# Changing a minibinder against NapD

The target is the chaperone NapD from Zooshikella, possibly just one domain of it.

Target sequence: MPSCNADSLPHFSSIIIYCLPDKNKQVIPALQSQAGTEVYSTDGKGKIIALLESPDYSSLMSSLKTFSHLPFVISCQLVFHYAADNEVAHEFFEKSLH

Starting minibinder: QNYFYFSDSGLEILLIMAKLRVLILYLEALKKKGKPDSEHEGEIIRETIKFIQELAKKLGIPVEPIPDNMSADQKIEFLKKMIEKLKSQ

Co-folded model of the target and the binder:
């Protein structure tokens, strides 16, 4: 019998991480070691954009908490989130990026 | 290193590019579930096209039209190539 459990797609997100400018290079491997995390881009001066694949929304929120507690990280913010159970793109904090 | 550097003035553009990457990752995950031509997939493809057009306009680059004779899978691959081309600008 084929499985009908096809509705559990991962959640995909883009995230901006703010860190100490002189520690930007040290934060990148810490982010890269986190499950489901891909570093997308950085200005090299304390702004890092990452992509995150999470099994559910709770895991996404837990990952954001983990990122915010990494050494040299000041804060992190969810920018865009897409998941099957919403089917609607979400833009959360785009205006807070200056 | 599988990442690139952006300037301070490019942050808005980079956030659109990251949004596009999220949508492509979702489309690839949806394809692995075996429903490549669903109405849901078509809606995401159309939304991705809209954001590509927005990005190209901000970059001052002409948007290439998507050929009408492409399948959903072919459209996804075309969108991925367009995003990479815009990324190299």
């Amino acid at each position: 019998m084929p499985s009908c459990n096809a509705d559990s797609l991962p959640h995909f997100s883009s995230i901006i991480i703010y860190c100490l400018p002189d520690k930007n290079k040290q934060v990148i491997p810490a982010l890269q070691s986190q499950a489901g995390t891909e570093v997308y881009s950085t200005d090299g001066k304390g702004k890092i954009i990452a992509l995150l694949e999470s099994p559910d929304y709770s895991s996404l929120m837990s990952s954001l908490k983990t990122f915010s507690h990494l050494p040299f990280v000041i804060s992190c913010q969810l920018v865009f989130h897409y998941a099957a159970d919403n089917e609607v793109a979400h833009e959360f904090f785009e205006k807070s990026l200056h | 290193q599988n990442y690139f550097y952006f300037s301070d003035s490019g942050l808005e553009i980079l956030l659109i590019m990251a949004k596009l990457r999220v949508l492509i990752l979702y489309l690839e995950a949806l394809k692995k579930k075996g429903k490549p031509d669903s109405e849901h997939e078509g809606e995401i493809i159309r939304e991705t096209i809209k954001f590509i057009q927005e990005l190209a306009k901000k970059l001052g680059i002409p948007v290439e039209p998507i050929p009408d004779n492409m399948s959903a899978d072919q459209k996804i691959e075309f969108l991925k190539k367009m995003i990479e081309k815009l990324k190299s600008q």

All structures and binding effects here, however plausible, are computed rather than measured.

## Round 1

Q: What do A18P, L30I and I44A do to the starting design, our first reference?

A: Predicted binding is weaker. Pro18 keeps alanine's contact with target Tyr40 and adds Ile49, but proline probably strains the binder's first helix. Ile30 lies closer against target Leu9, while Ala44 trades target Tyr82 for Glu87.

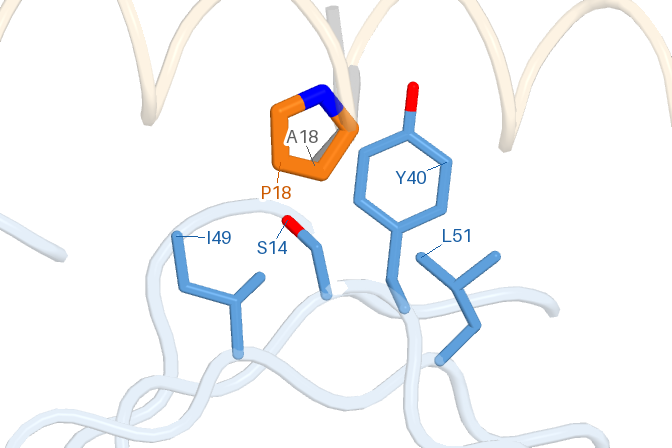
A18P near target Tyr40 and Ile49, with the old side chain gray, the new one orange and target residues blue. Throughout, dashed lines are the polar contacts of just the one model drawn; only those that persist from model to model count as bonds in the text.

## Round 2

Q: What about F4Y, R21V and Y26K?

A: Computed binding goes down. Tyr4 gains a backbone hydrogen bond to target Tyr40 but loses phenylalanine's packing and its bond to Ser41. Val21 retains arginine's partners. Lys26 bonds to the backbone of target Pro10, yet may cover Leu9, Phe12 and Tyr82 less well than a ring.

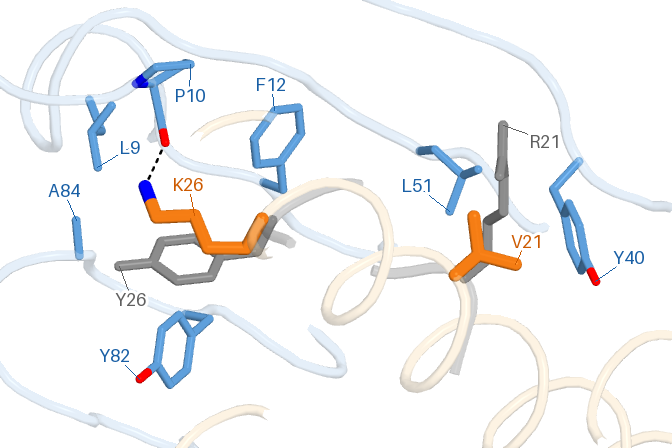
Y26K and R21V with target Leu9, Pro10, Phe12, Tyr40, Leu51 and Tyr82.

## Round 3

Q: How does the binder respond to F4M, V22Y and L23Y?

A: It is predicted to bind far more weakly, with no reliable placement on the target. In the reference, Val22 sits against target Phe12, Ser13, Ser14 and Phe80, and Leu23 against Phe80 and Tyr82. Adjacent tyrosines may overcrowd this patch.

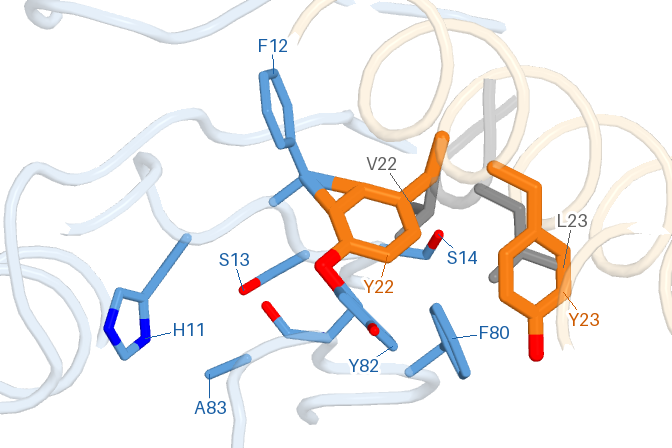
V22Y and L23Y with target Phe12, Ser14, Phe80 and Tyr82.

## Round 4

Q: What follows from F4W and Y26D?

A: Predicted binding is much weaker, and the modelled arrangement is uncertain. Aspartate puts a short, charged group where binder Tyr26 covered a largely hydrophobic surface, a plausible cost. Tryptophan may also fit poorly where Phe4 met target Tyr40 and Ser41.

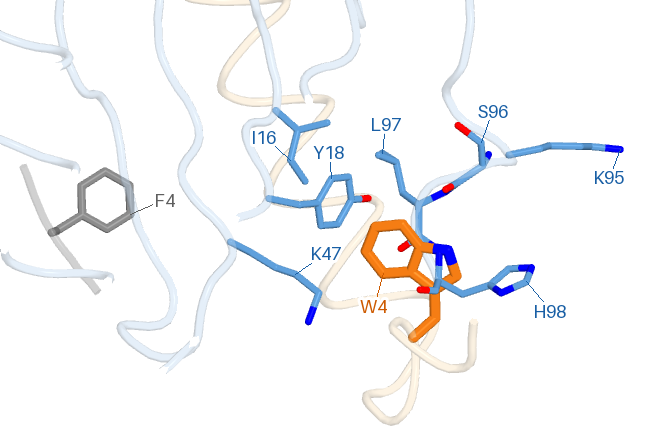
F4W, with the variant laid onto the earlier pose, near target Ile16, Tyr18 and Leu97.

## Round 5

Q: Suppose two tyrosines become isoleucine, through Y3I and Y26I?

A: The design is predicted to bind more weakly. Ile3 keeps target Ile28 and Val39 and adds Ser41, but loses Tyr40 and Thr42. Ile26 no longer reaches target Leu9 or Ala83. Hydrophobicity alone seems a poor substitute for a broad ring.

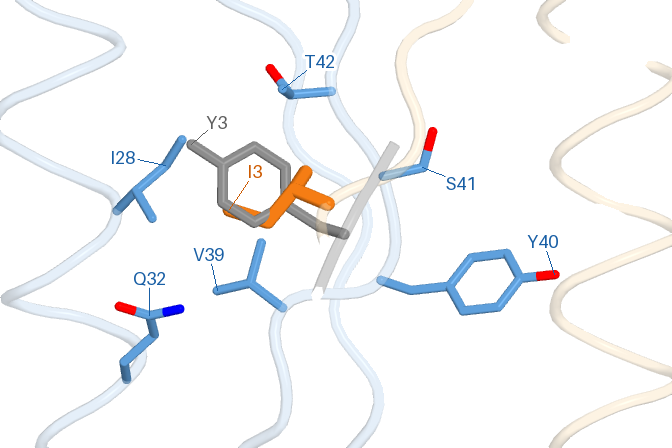
Y3I with target Ile28, Val39, Tyr40, Ser41 and Thr42.

## Round 6

Q: Where do F6Y and V22F take us?

A: Computed binding goes down sharply. Tyr6 preserves the contacts of Phe6, and Phe22 adds target Leu51 to valine's partners. However, binder Arg21 loses target Tyr40 and binder Leu23 loses Phe80, suggesting that the larger residue at 22 displaces its neighbours.

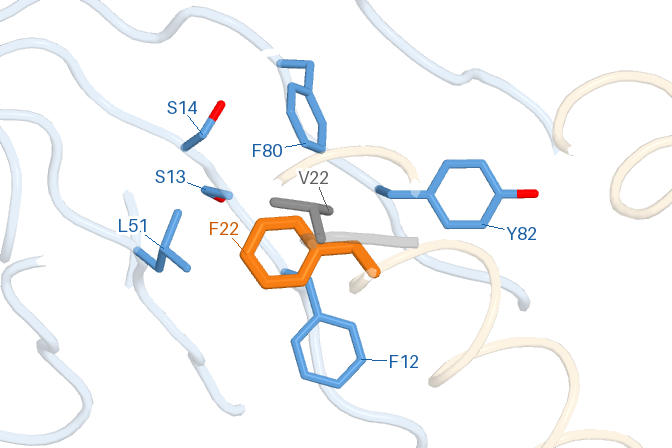
V22F with target Phe12, Ser13, Ser14, Leu51 and Phe80.

## Round 7

Q: What is the effect of F4L, A18K and K87I?

A: Predicted binding is far weaker, and no trustworthy complex emerges. Binder Ala18 lay against target Tyr40, where a long, charged lysine may lack room. The replaced Phe4 also met that ring, while Lys87 only grazed it.

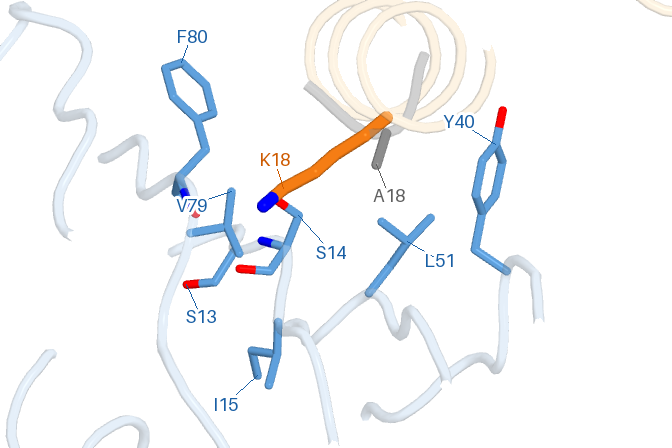
A18K, with the variant laid onto the earlier pose, near target Ser14, Tyr40 and Phe80.

## Round 8

Q: How do Y5H, A18Y and Y26M fare?

A: Computed binding falls steeply, leaving the binder's position unresolved. Tyr18 may crowd target Tyr40. The changes also replace the tyrosines that covered target Thr42 to Gly44 and the Phe12 patch, so the causes cannot be separated.

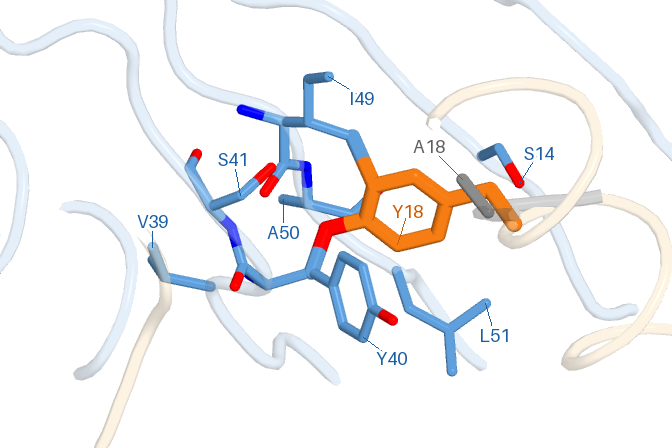
A18Y with target Ser14, Tyr40, Ile49 and Leu51.

## Round 9

Q: What happens with Y3F and R21K?

A: Predicted binding is about the same, and the reference stays. Phe3 loses target Tyr40 but holds Ile28, Val39 and Thr42, so the hydroxyl appears dispensable. Lys21, like arginine, lays a long side chain against target Tyr40 and Leu51.

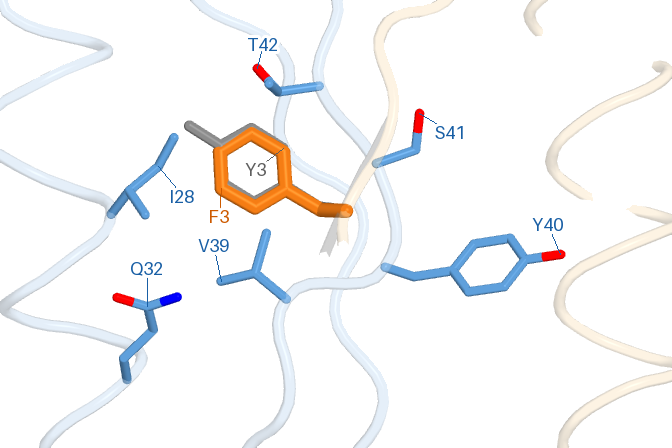
Y3F with target Ile28, Val39, Tyr40 and Thr42.

## Round 10

Q: What comes of F4T and K19V?

A: Predicted binding is stronger, and this design becomes the reference. Thr4 gives up phenylalanine's packing but adds a backbone hydrogen bond to target Tyr40 and a side-chain bond to Ser41. Threonine suits extended backbones, which may help it pair with this target strand. Val19 exchanges lysine's salt bridge with target Glu91 for hydrophobic contact with Phe92 and Phe93, keeping Phe80. Either change could supply the gain.

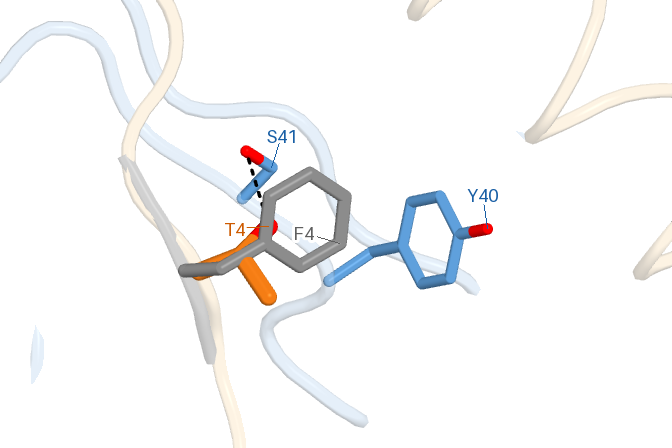
F4T with target Tyr40 and Ser41.

## Round 11

Q: In the binder's second helix, what do E47R and L55S do?

A: Computed binding hardly moves, so neither is kept. Arg47 forms a salt bridge with target Glu87, where glutamate had no steady partner. Ser55 gives up most of leucine's contact with target Phe93 and Leu97. The effects may cancel, or both may be small.

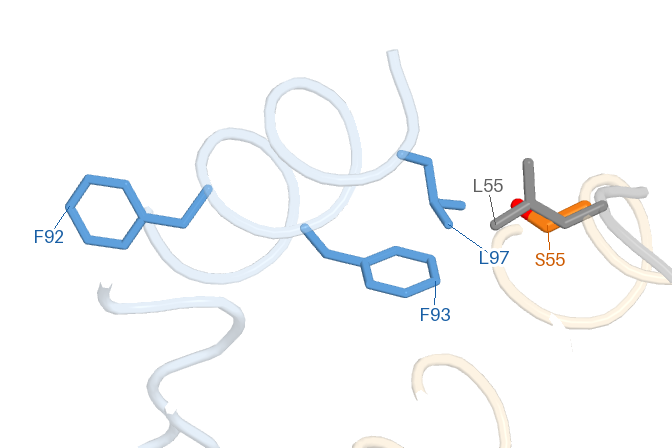
L55S with target Phe92, Phe93 and Leu97.

## Round 12

Q: What about Y3H, E12Y and E41L together?

A: The design is predicted to bind much more weakly. The binder shifts, His3 loses tyrosine's hold around target Ile28 and Val39, and Thr4 loses its bonds to target Tyr40 and Ser41. A more polar ring may anchor this loop poorly. Tyr12 reaches target Leu97 and Leu41 removes a like charge near target Asp85, evidently without compensating.

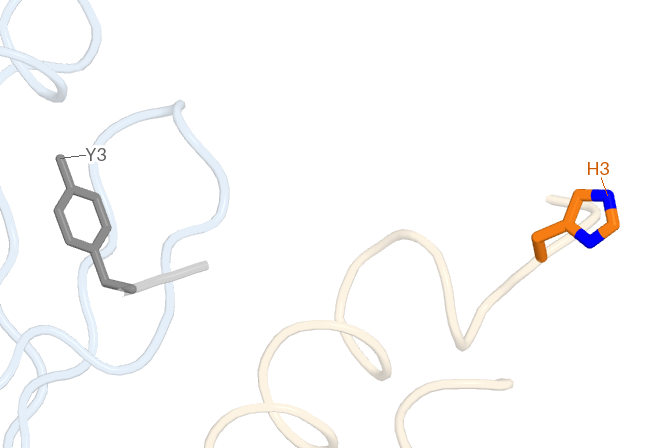
Y3H, with the old binder laid onto the new pose and no target residue close enough to draw.

## Round 13

Q: How do Q1N, R21E and I52M compare with the reference?

A: Computed binding goes up, and all three are carried into a new reference. Glu21 keeps arginine's contacts with target Tyr40 and Leu51 and adds a hydrogen bond to Tyr40. Met52 settles against target Phe93, which isoleucine only brushed, and binder Met17 now meets Tyr40. Asn1, like glutamine, scarcely reaches target Gln32, so the other two changes are likelier contributors.

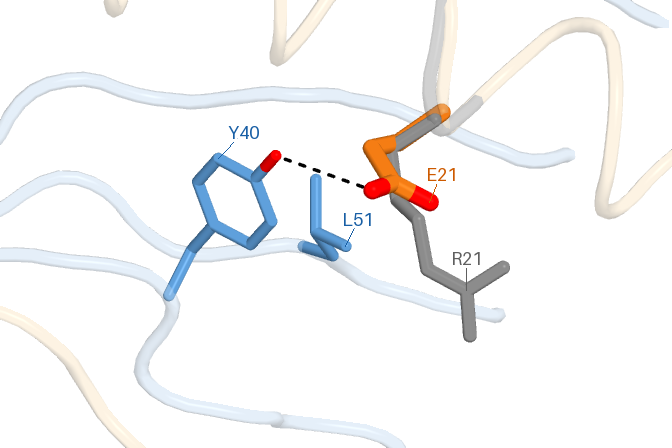
R21E with target Tyr40 and Leu51.

## Round 14

Q: What results from Y5N and E41V?

A: Predicted binding is much weaker. Tyr5 rested on target Thr42 and Gly44, whereas the smaller Asn5 only skims Ser41 and Thr42, probably loosening the loop. Val41 meets target Ala84, but binder Met52 loses Phe93.

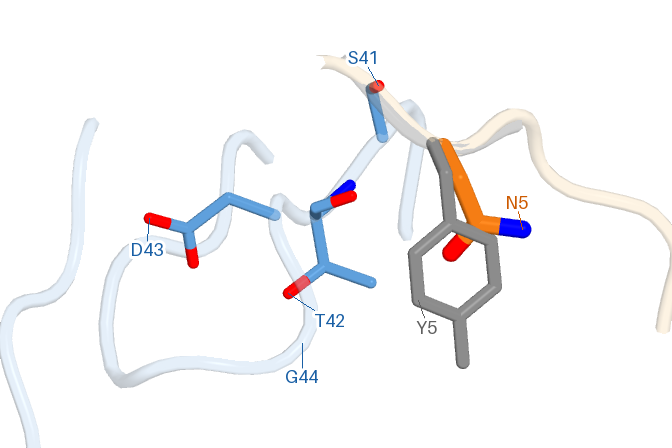
Y5N with target Ser41, Thr42, Asp43 and Gly44.

## Round 15

Q: How does the design take Y26W, E41N and I83L?

A: Predicted binding is essentially unchanged, and the reference stands. Trp26 covers the same target residues as tyrosine, Leu9, Phe12, Tyr82 and Ala84, consistent with a preference for aromatics. Asn41 adds hydrogen bonding to target Tyr82 without net benefit. Leu83, like isoleucine, stays at the fringe of target Tyr40.

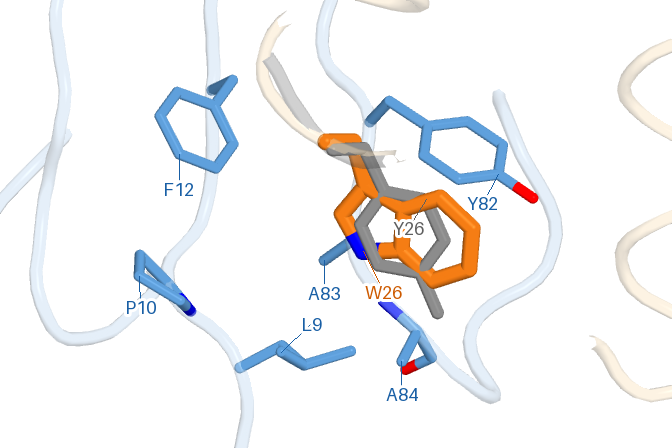
Y26W with target Leu9, Phe12, Tyr82 and Ala84.

## Round 16

Q: What do E21V and M52R bring?

A: Computed binding goes down substantially. Val21 loses both the hydrogen bond to target Tyr40 and the contact with Leu51. Arg52 finds no steady partner, and binder Thr48 and Leu55 lose their hold on target Phe80, Phe93 and Leu97. A charge probably suits this hydrophobic surface poorly.

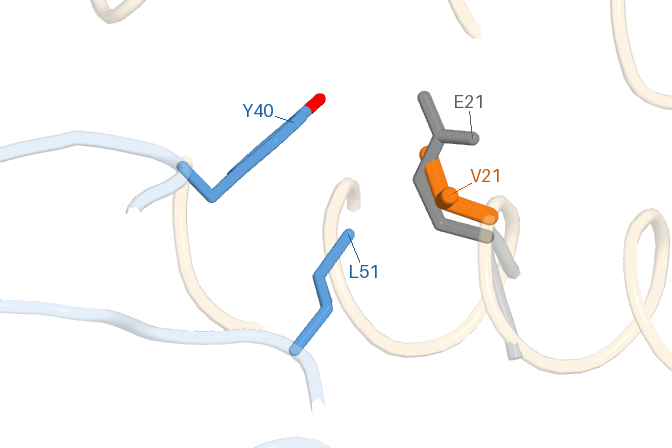
E21V with target Tyr40 and Leu51.

## Round 17

Q: What if two side chains are shortened, with Y5A and K33N?

A: The design is predicted to bind more weakly. Ala5 loses tyrosine's packing against target Thr42 and Gly44. Asn33 still meets target Leu9 but seems too short for lysine's hydrogen bonds to the backbone of Ala6, Asp7 and Ser8.

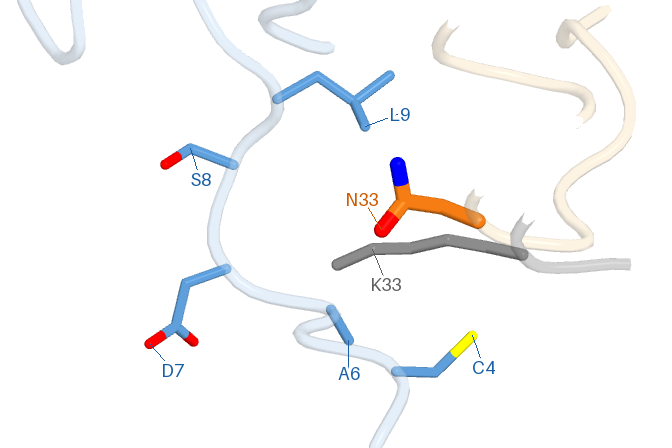
K33N with target Ala6, Asp7, Ser8 and Leu9.

## Round 18

Q: What is the outcome of Y3G and E21D?

A: Predicted binding is far weaker. Gly3 has no steady contact, and Thr4 loses backbone pairing with target Tyr40 and Thr42, again suggesting that the ring at binder position 3 steadies the loop. Asp21 still bonds to target Tyr40 but falls short of Leu51.

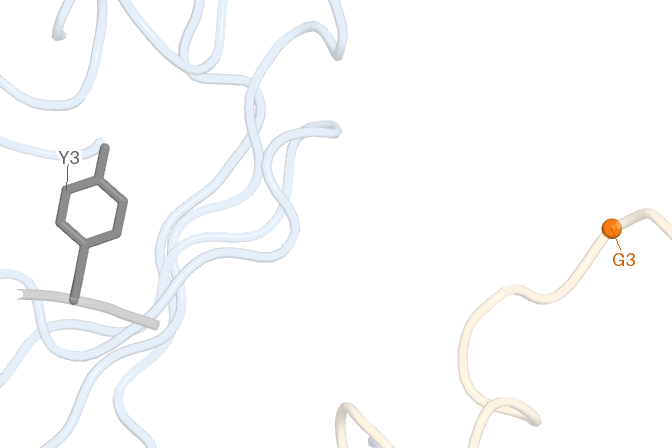
Y3G, with the old binder laid onto the new pose and no target residue near enough to draw.

## Round 19

Q: What do F6K, L14M and A18W do?

A: Computed binding drops greatly, with no dependable bound arrangement. Lysine replaces the ring that covered target Ser41 to Asp43 and Ile49, and methionine replaces a leucine beside Tyr40 and Ile49. Trp18 again puts bulk where alanine fitted, a likely but unisolated cause.

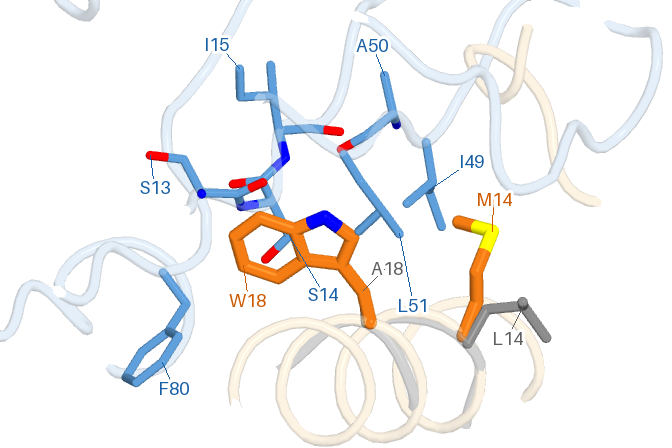
A18W and L14M, with the variant laid onto the earlier pose, near target Ser14, Ile49, Leu51 and Phe80.

## The design and what NapD wants

The best design comes from round 13 and carries Q1N, F4T, K19V, R21E and I52M. It is predicted to bind far more tightly than the start, with a confidently modelled interface.

Final sequence: NNYTYFSDSGLEILLIMAVLEVLILYLEALKKKGKPDSEHEGEIIRETIKFMQELAKKLGIPVEPIPDNMSADQKIEFLKKMIEKLKSQ

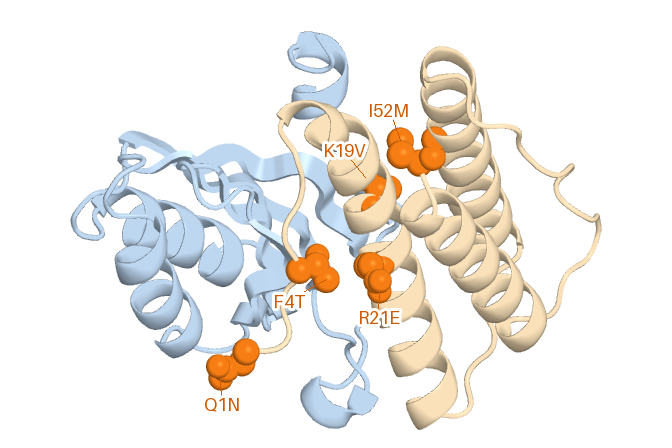
The final complex, with the target pale blue, the binder pale orange and side chains differing from the start as orange spheres.

Every round combines changes, so preferences at single positions are inferences.

The predictions favor a binder loop paired with the target strand from Tyr40 to Thr42. Threonine at binder position 4 supplies hydrogen bonds, flanked by tyrosine or phenylalanine at 3, tyrosine at 5 and phenylalanine at 6.

Along the binder's first helix, they favor leucines at 14 and 15 against target Ile49, alanine at 18 against Tyr40, and valines at 19 and 22 against Phe80. Glutamate at binder position 21 both bonds to target Tyr40 and reaches Leu51. Tyrosine or tryptophan at 26 covers target Phe12 and Tyr82, while lysine at 33 reaches the target backbone from Ala6 to Ser8. From the second helix, Met52 adds hydrophobic contact with target Phe93.

On the binder, the predictions argue against bulk at 18 and 22, proline at 18, giving up the rings at 3, 5, 6 and 26, shortening 21 or 33, and placing arginine at 52.